Biochemist: How does a small helical protein grip a patch of strands, loops and helix where greasy side chains sit among charges and backbone groups that water already satisfies? That is the problem facing a 90-residue minibinder against acetyl-CoA synthetase from Nanoarchaeota.

The target sequence, possibly one domain of the enzyme: MLKEGFELLQKYGIPIPEYWVNEIPKDPKFPLVIKADVLHKTDEKAIIKNINNFNELLESYNYLSRRFQDRDIIVQRQISGNYIEVIIGIREDPTFEKVFLIGLGGIYTELLRDYVILVPPFEMKEMEASLRRLKLSKVLFGYRGMKINLELLYDISKKLITLYENERLREIEINPLMINESNAFAVDVRLSTK

The starting binder: SKLEKFVKKFAKYALENDPDKMIELIEKMFGKEIDKEGKELLKINLEKMLPRFFKKLAKKFKEKNFEKVIEEEAKIMFEMALKFTKKLFI

Structure prediction before any mutation:
């Protein structure tokens, strides 16, 4: 699932962290995150963050490989710095063929439920106006000196819509997409097929 | 019932292809005015929904009780429009 999702995101030019599947990179840049590809990674303790050196990498990789023997092990660069976490997704809708979801992401997604639904196709102006209606829209647009790159977010959203349509998916969701004024990274992805 | 009356009026305005009247009806239901920018967003979304509404009616015109089909499809569209509207009030 995560392996397939990252491969699709990469194919469509959606930025992802540098990552490795079922291998220990020889000379990676730290810090790293290691994940076993299971549905509820946090609840199953299938994620180890803040891996700062090769010994920690080796120990963490061996630990997850033994514990999750029949699962892919994903090693990826840990995204560090000042980033805003957003959720973007698109899913099949019986009424409108597809609906696009966008809002505040990360671990607070279910608690806050601070997102909007858009019907593709949409213009950047429409997306911005909808985002400014979020309860916590200030987080996206200058709170404590942090803001998203709206053009980058819109470009990634268009690419995700194209991916969804071309691959004939039922659903694809990036949570979180980590974004600031300069960069974005899709650090997790889930999908289902028709 | 009051909901049924709103859905029937919404269906009427949808068949007339009149998103402005559809918005006015939604404002009446909530007892609240939507600001200018919010109305523009809702209108954009209604204008995306209306072709899909007519397309579904065209596919179903052979069904018995087509008047009921119209009301059912209008109710679905109305419920989606309410979801957009709830996001337009902070």
């Amino acid at each position: 699932m995560l392996k397939e999702g990252f491969e699709l995101l990469q194919k469509y030019g959606i930025p992802i962290p540098e990552y490795w599947v079922n291998e220990i990179p020889k000379d990676p840049k730290f810090p790293l995150v290691i994940k076993a590809d299971v549905l509820h990674k946090t609840d199953e303790k299938a994620i180890i963050k803040n891996i700062n050196n090769f010994n920690e990498l080796l120990e963490s990789y061996n630990y997850l490989s033994r514990r999750f023997q029949d699962r892919d092990i994903i090693v990826q660069r840990q995204i560090s710095g000042n980033y805003i976490e957003v959720i973007i997704g698109i899913r099949e809708d019986p009424t409108f063929e597809k609906v696009f979801l966008i809002g505040l992401g990360g671990i607070y997604t279910e608690l806050l439920r601070d997102y909007v639904i858009l019907v593709p196709p949409f213009e950047m102006k429409e997306m911005e106006a909808s985002l400014r209606r979020l309860k916590l829209s200030k987080v996206l647009f200058g709170y404590r000196g942090m803001k998203i790159n709206l053009e980058l977010l819109y470009d990634i959203s268009k690419k995700l819509i194209t991916l969804y349509e071309n691959e004939r998916l039922r659903e694809i969701e990036i949570n979180p997409l980590m974004i600031n004024e300069s960069n974005a990274f899709a650090v997790d992805v889930r999908l289902s097929t028709k | 019932s009051k909901l049924e009356k709103f859905v029937k009026k919404f269906a009427k305005y949808a068949l007339e292809n009149d998103p402005d009247k559809m918005i006015e009806l939604i404002e009446k239901m909530f007892g609240k005015e939507i600001d200018k920018e919010g109305k523009e967003l809702l209108k954009i979304n209604l204008e995306k929904m209306l072709p899909r509404f007519f397309k579904k009616l065209a596919k179903k015109f052979k069904e018995k009780n087509f008047e009921k089909v119209i009301e059912e499809e209008a109710k679905i569209m109305f419920e989606m429009a309410l979801k957009f509207t709830k996001k337009l009030f902070i």

Structural biologist: It has to cover nonpolar surface while giving any buried polar group a new partner. However plausible, the structures and binding effects here are all computed, not measured.

Biochemist: With Arg52→Tyr and Met80→Val in the binder, is binding tightened or loosened?

Structural biologist: Loosened, by the look of the prediction, so both are dropped. Binder Arg52 in helix 3 and Met80 in helix 4 both start against target Phe96. The variant cannot be placed reliably. It may cover that ring less well, but either substitution could be responsible.

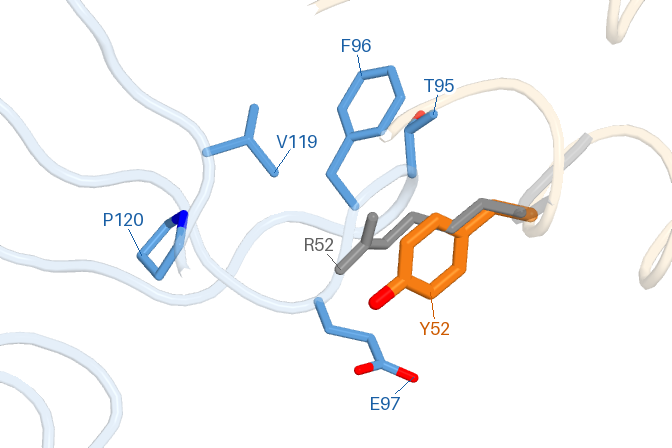
Arg52→Tyr near target Phe96, Glu97 and Pro120, with the old side chain gray, the new one orange and the target's residues blue. Throughout, dashed lines are the polar contacts of just the one model drawn; the discussion ignores those that don't recur across predictions.

Biochemist: Say whether Lys56→Asn hurts or helps binding.

Structural biologist: Neither, as predicted, and lysine stays. It only grazes target Pro94 and Thr95 from helix 3, so there may be little to lose, although the variant's position on the target is uncertain.

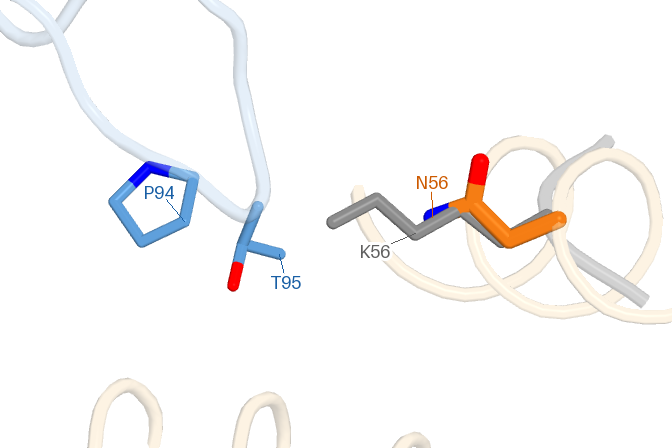
Lys56→Asn beside target Pro94 and Thr95.

Biochemist: Is Ile76→Val likely to be harmful?

Structural biologist: No, it is predicted to be neutral. Both side chains rest on target Thr95 from helix 4, so isoleucine's extra carbon seems dispensable. The starting sequence remains the best design so far.

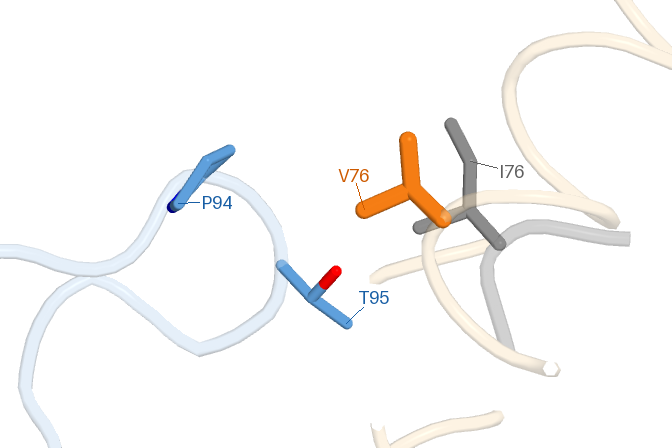
Ile76→Val with target Pro94 and Thr95.

Biochemist: Does the variant with Ile76→Arg and Lys87→Asn lose affinity?

Structural biologist: No, it gains predicted affinity, and both substitutions carry forward. Arginine only brushes target Thr95. In the binder's tail, Lys87 hydrogen-bonds to the backbone of target Tyr115 and leans on Val116, whereas asparagine makes backbone hydrogen bonds with target Arg133. Binder Lys86 takes over the Tyr115 bond and also bonds to Arg133. Meanwhile binder Ile44 settles against target Glu126, and binder Leu88 stops packing against Arg133. The rearranged tail may explain the gain, but neither substitution is isolated here.

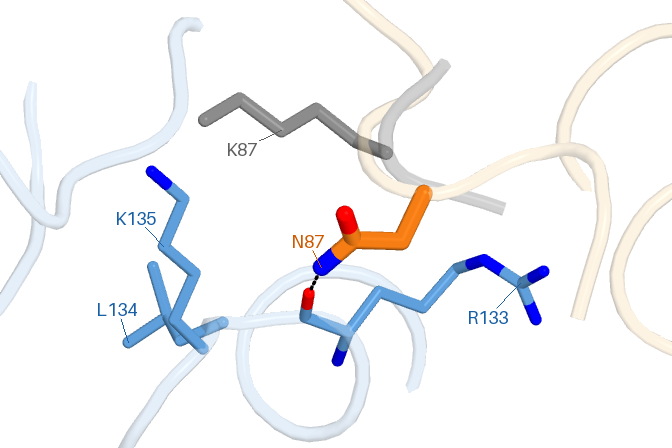
Lys87→Asn alongside target Arg133, Leu134 and Lys135.

Biochemist: Does Arg52→Lys help or hurt?

Structural biologist: Neither, in the model, so arginine stays. Lysine still lies against target Phe96, but exchanges a hydrogen bond to its backbone for a salt bridge with target Glu97. That looks like an even trade.

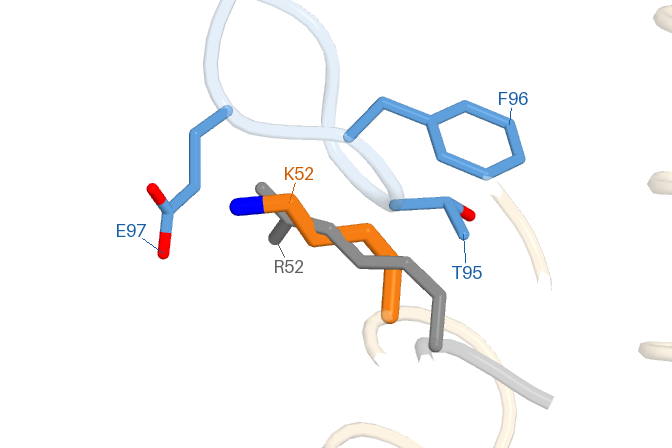
Arg52→Lys near target Thr95, Phe96 and Glu97.

Biochemist: With Asp35→Leu, does binding tighten or loosen?

Structural biologist: It is predicted to loosen greatly, and aspartate is kept. From a binder loop, Asp35 forms a salt bridge with target Arg133. No dependable arrangement emerges for the variant, but leucine cannot pair with a positive charge, which plausibly explains the loss.

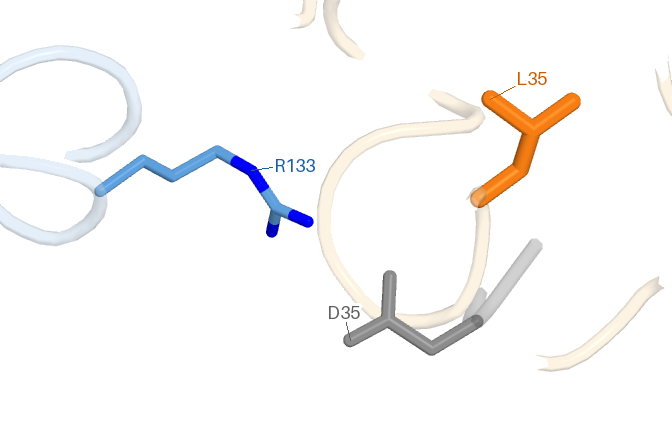
Asp35→Leu with target Arg133.

Biochemist: Tell me whether Ile44→His hurts or helps.

Structural biologist: It hurts predicted binding badly and is discarded. Isoleucine, in helix 3, lies against target Glu126. Where histidine would sit is unclear. Glutamate has a nonpolar stem beneath its charge, and a flexible aliphatic neighbour may fit it better than a flat, polar ring.

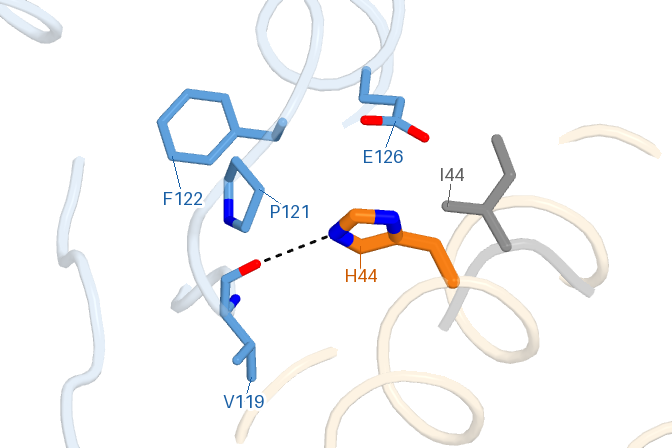
Ile44→His among target Val119, Pro121, Phe122 and Glu126.

Biochemist: Are Met49→Tyr and Met80→Ser together likely to be harmful?

Structural biologist: Yes, they are expected to be very harmful, and neither is kept. The two methionines reach target Phe96 from helices 3 and 4. The variant has no trustworthy placement, but a bulky phenol and a small hydroxyl could both spoil a pliable, greasy seat for that ring. Their effects cannot be separated.

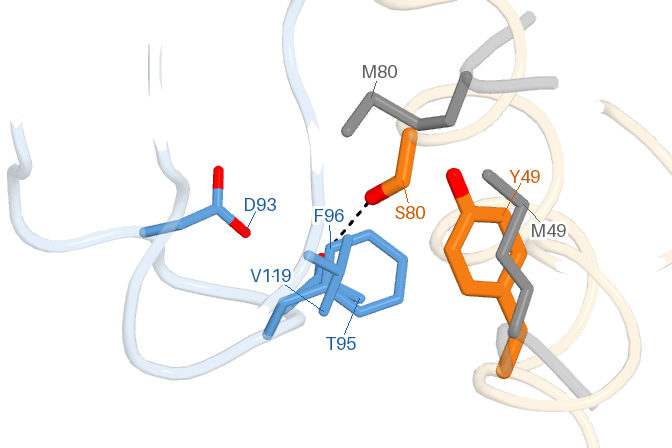
Met49→Tyr and Met80→Ser around target Asp93, Thr95, Phe96 and Val119.

Biochemist: Does the Met77→Phe variant lose affinity?

Structural biologist: No, its modelled affinity rises, making it the best design so far. This helix 4 methionine has no consistent target contact, while phenylalanine reaches target Phe96, probably burying more of the ring. Binder Asn45 gains a hydrogen bond to the backbone of target Val119, which binder Met49 now touches too. There are apparent costs: binder Arg52 nears the similarly charged target Lys98, binder Ile44 eases off target Glu126, and the tail loses hydrogen bonding to target Arg133.

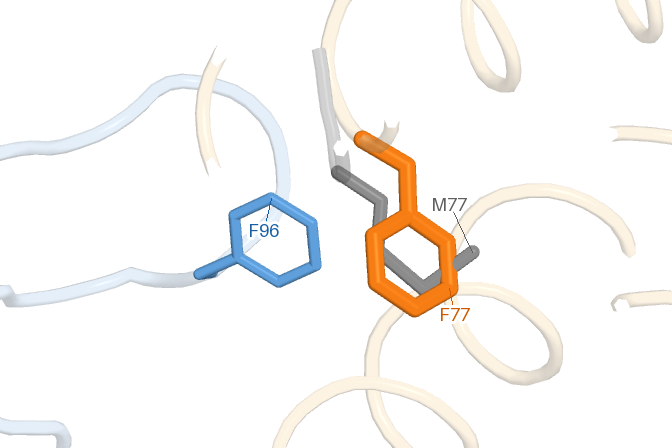
Met77→Phe with target Phe96.

Biochemist: Do Met80→Asn and Asn87→Lys help or hurt?

Structural biologist: They hurt severely in the prediction, so neither carries forward. Binder Met80 covers target Phe96 and Val99, and binder Asn87 rests on target Arg133. The new contacts cannot be read with confidence. A polar amide would seem ill suited to methionine's greasy surroundings, though restoring lysine to the tail may contribute.

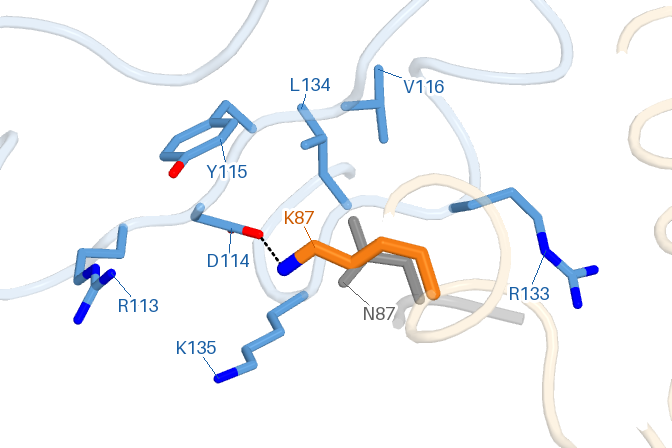
Asn87→Lys near target Asp114, Tyr115, Val116 and Arg133.

Biochemist: With Lys28→Glu, is binding tightened or loosened?

Structural biologist: Seemingly neither, going by the prediction, and lysine stays. Neither side chain makes lasting contact with the target from helix 2, which probably explains why reversing the charge matters so little.

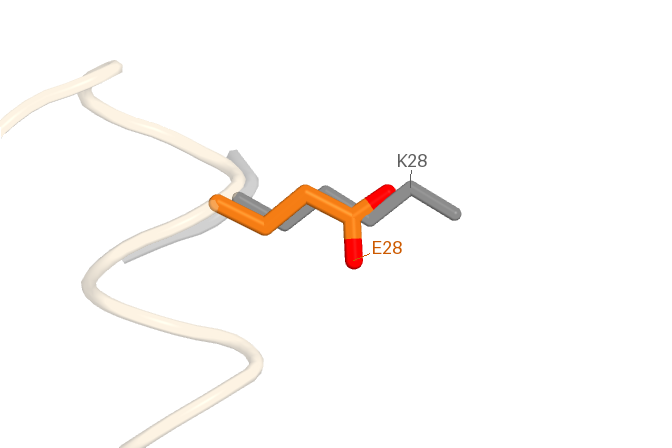
Lys28→Glu, with no target residue close enough to be drawn.

Biochemist: Say whether Met49→His hurts or helps.

Structural biologist: It hurts computed binding a great deal, so methionine remains. That side chain spans target Phe96 and Val119. The variant's binding geometry is unresolved, but this substitution comes alone, so the position itself matters. As the earlier tyrosine also suggests, a rigid, partly polar ring seems a poor replacement for a flexible hydrophobic chain.

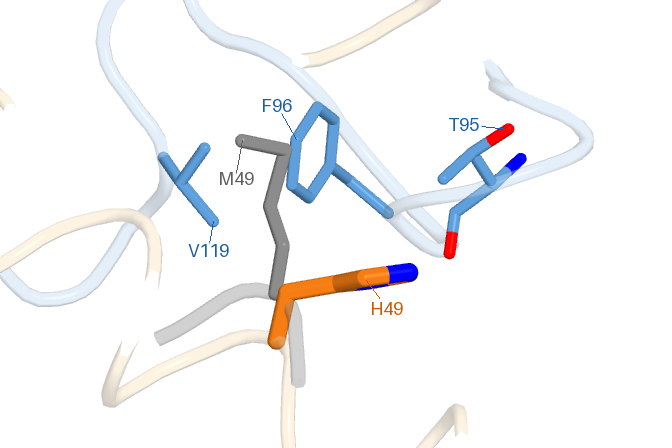
Met49→His beside target Thr95, Phe96 and Val119.

Biochemist: Is combining Lys56→Ala with Asn87→Asp likely to be harmful?

Structural biologist: Yes, weaker binding is predicted, and the pair is set aside. Binder Lys56 by now hydrogen-bonds to the backbone of target Pro94 and lies along Thr95, which alanine hardly reaches. Aspartate gives up asparagine's packing against target Arg133 and puts a negative charge near target Asp114. Binder Arg76 gains a hydrogen bond to Thr95, but binder Asn45 loses its bond to target Val119. Lost reach, repulsion or both could be responsible.

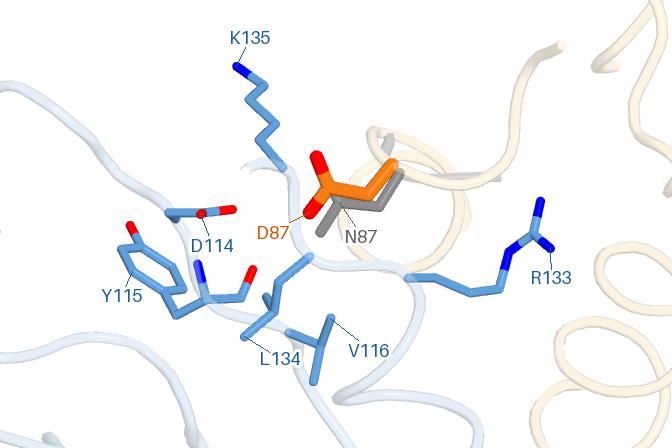
Asn87→Asp near target Asp114, Arg133 and Lys135.

Biochemist: Does the Arg76→Ser variant lose affinity?

Structural biologist: Yes, predicted affinity is lost, so arginine stays. It now rests against target Pro94, whereas serine only skims target Thr95 and Phe96. Hydrogen bonds from binder Asn45 to target Val119 and from binder Glu73 to target Thr95 also disappear. Since valine and isoleucine perform alike earlier, serine may offer too little packing surface, and charge need not be the explanation.

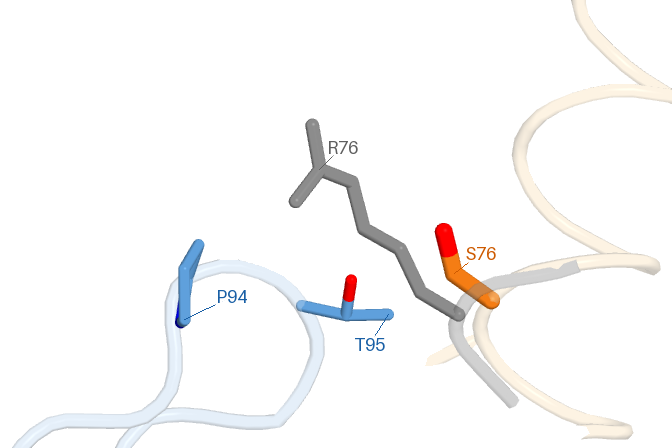
Arg76→Ser beside target Pro94 and Thr95.

Biochemist: Does Ile44→Leu help or hurt?

Structural biologist: It helps predicted binding and joins the best design so far. Isoleucine at this stage scarcely meets target Glu126, and leucine restores the packing. The two are the same size, so moving the branch farther from the backbone probably improves the fit.

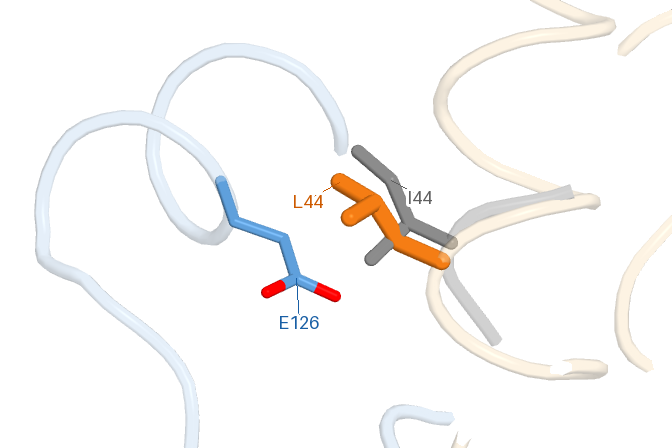
Ile44→Leu with target Glu126.

Biochemist: With Phe84→Ile, is binding tightened or loosened?

Structural biologist: Tightened greatly, according to the prediction, and isoleucine is kept. From helix 4, phenylalanine spreads over target Ile117, Leu118 and Val119, while isoleucine engages only Ile117. However, binder Met80 now reaches Ile117 too, and binder Arg52 is no longer close to the positive target Lys98. The smaller side chain may let the helices settle better, though the contacts alone don't explain so large a gain.

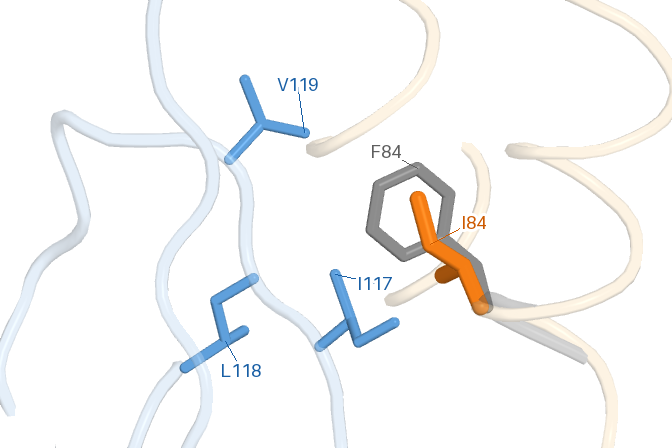
Phe84→Ile alongside target Ile117, Leu118 and Val119.

Biochemist: Which design is best overall?

Structural biologist: The one carrying Ile44→Leu, Ile76→Arg, Met77→Phe, Phe84→Ile and Lys87→Asn. It is predicted to bind far better than the starting design, and its interface is modelled with confidence.

Its sequence: SKLEKFVKKFAKYALENDPDKMIELIEKMFGKEIDKEGKELLKLNLEKMLPRFFKKLAKKFKEKNFEKVIEEEAKRFFEMALKITKNLFI

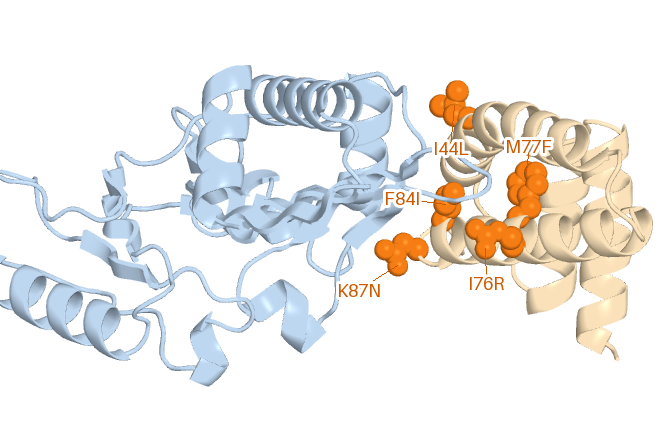
The whole final complex, with the target pale blue, the binder pale orange and the side chains that differ from the start as orange spheres.

Biochemist: So what does this target want from a binder?

Structural biologist: The predictions favor a hydrophobic seat for target Phe96, built from binder Met49, Phe77 and Met80, with the methionines extending to target Val99, Ile117 and Val119. Nearby, shape seems to count for more than bulk: the binder does better with isoleucine at 84 against target Ile117, and with leucine at 44 against target Glu126.

Around that core, they favor polar partners. Binder Asp35 pairs with target Arg133, which binder Glu37, Asn87 and Leu88 also meet. Binder position 52 accepts arginine or lysine beside target Phe96 and Glu97, and the long binder Arg76 reaches target Pro94. Binder Asn45 and Lys48 bond to the target backbone at Val119, and Lys48 also pairs with target Glu126, although no substitution tests these two.

On the binder, the predictions argue against removing the charge at 35, putting histidine at 44 or 49, and shrinking 76 to serine. Short or polar replacements for Met80, and an acid at 87 near target Asp114, also look unfavorable, but that evidence comes only from paired substitutions.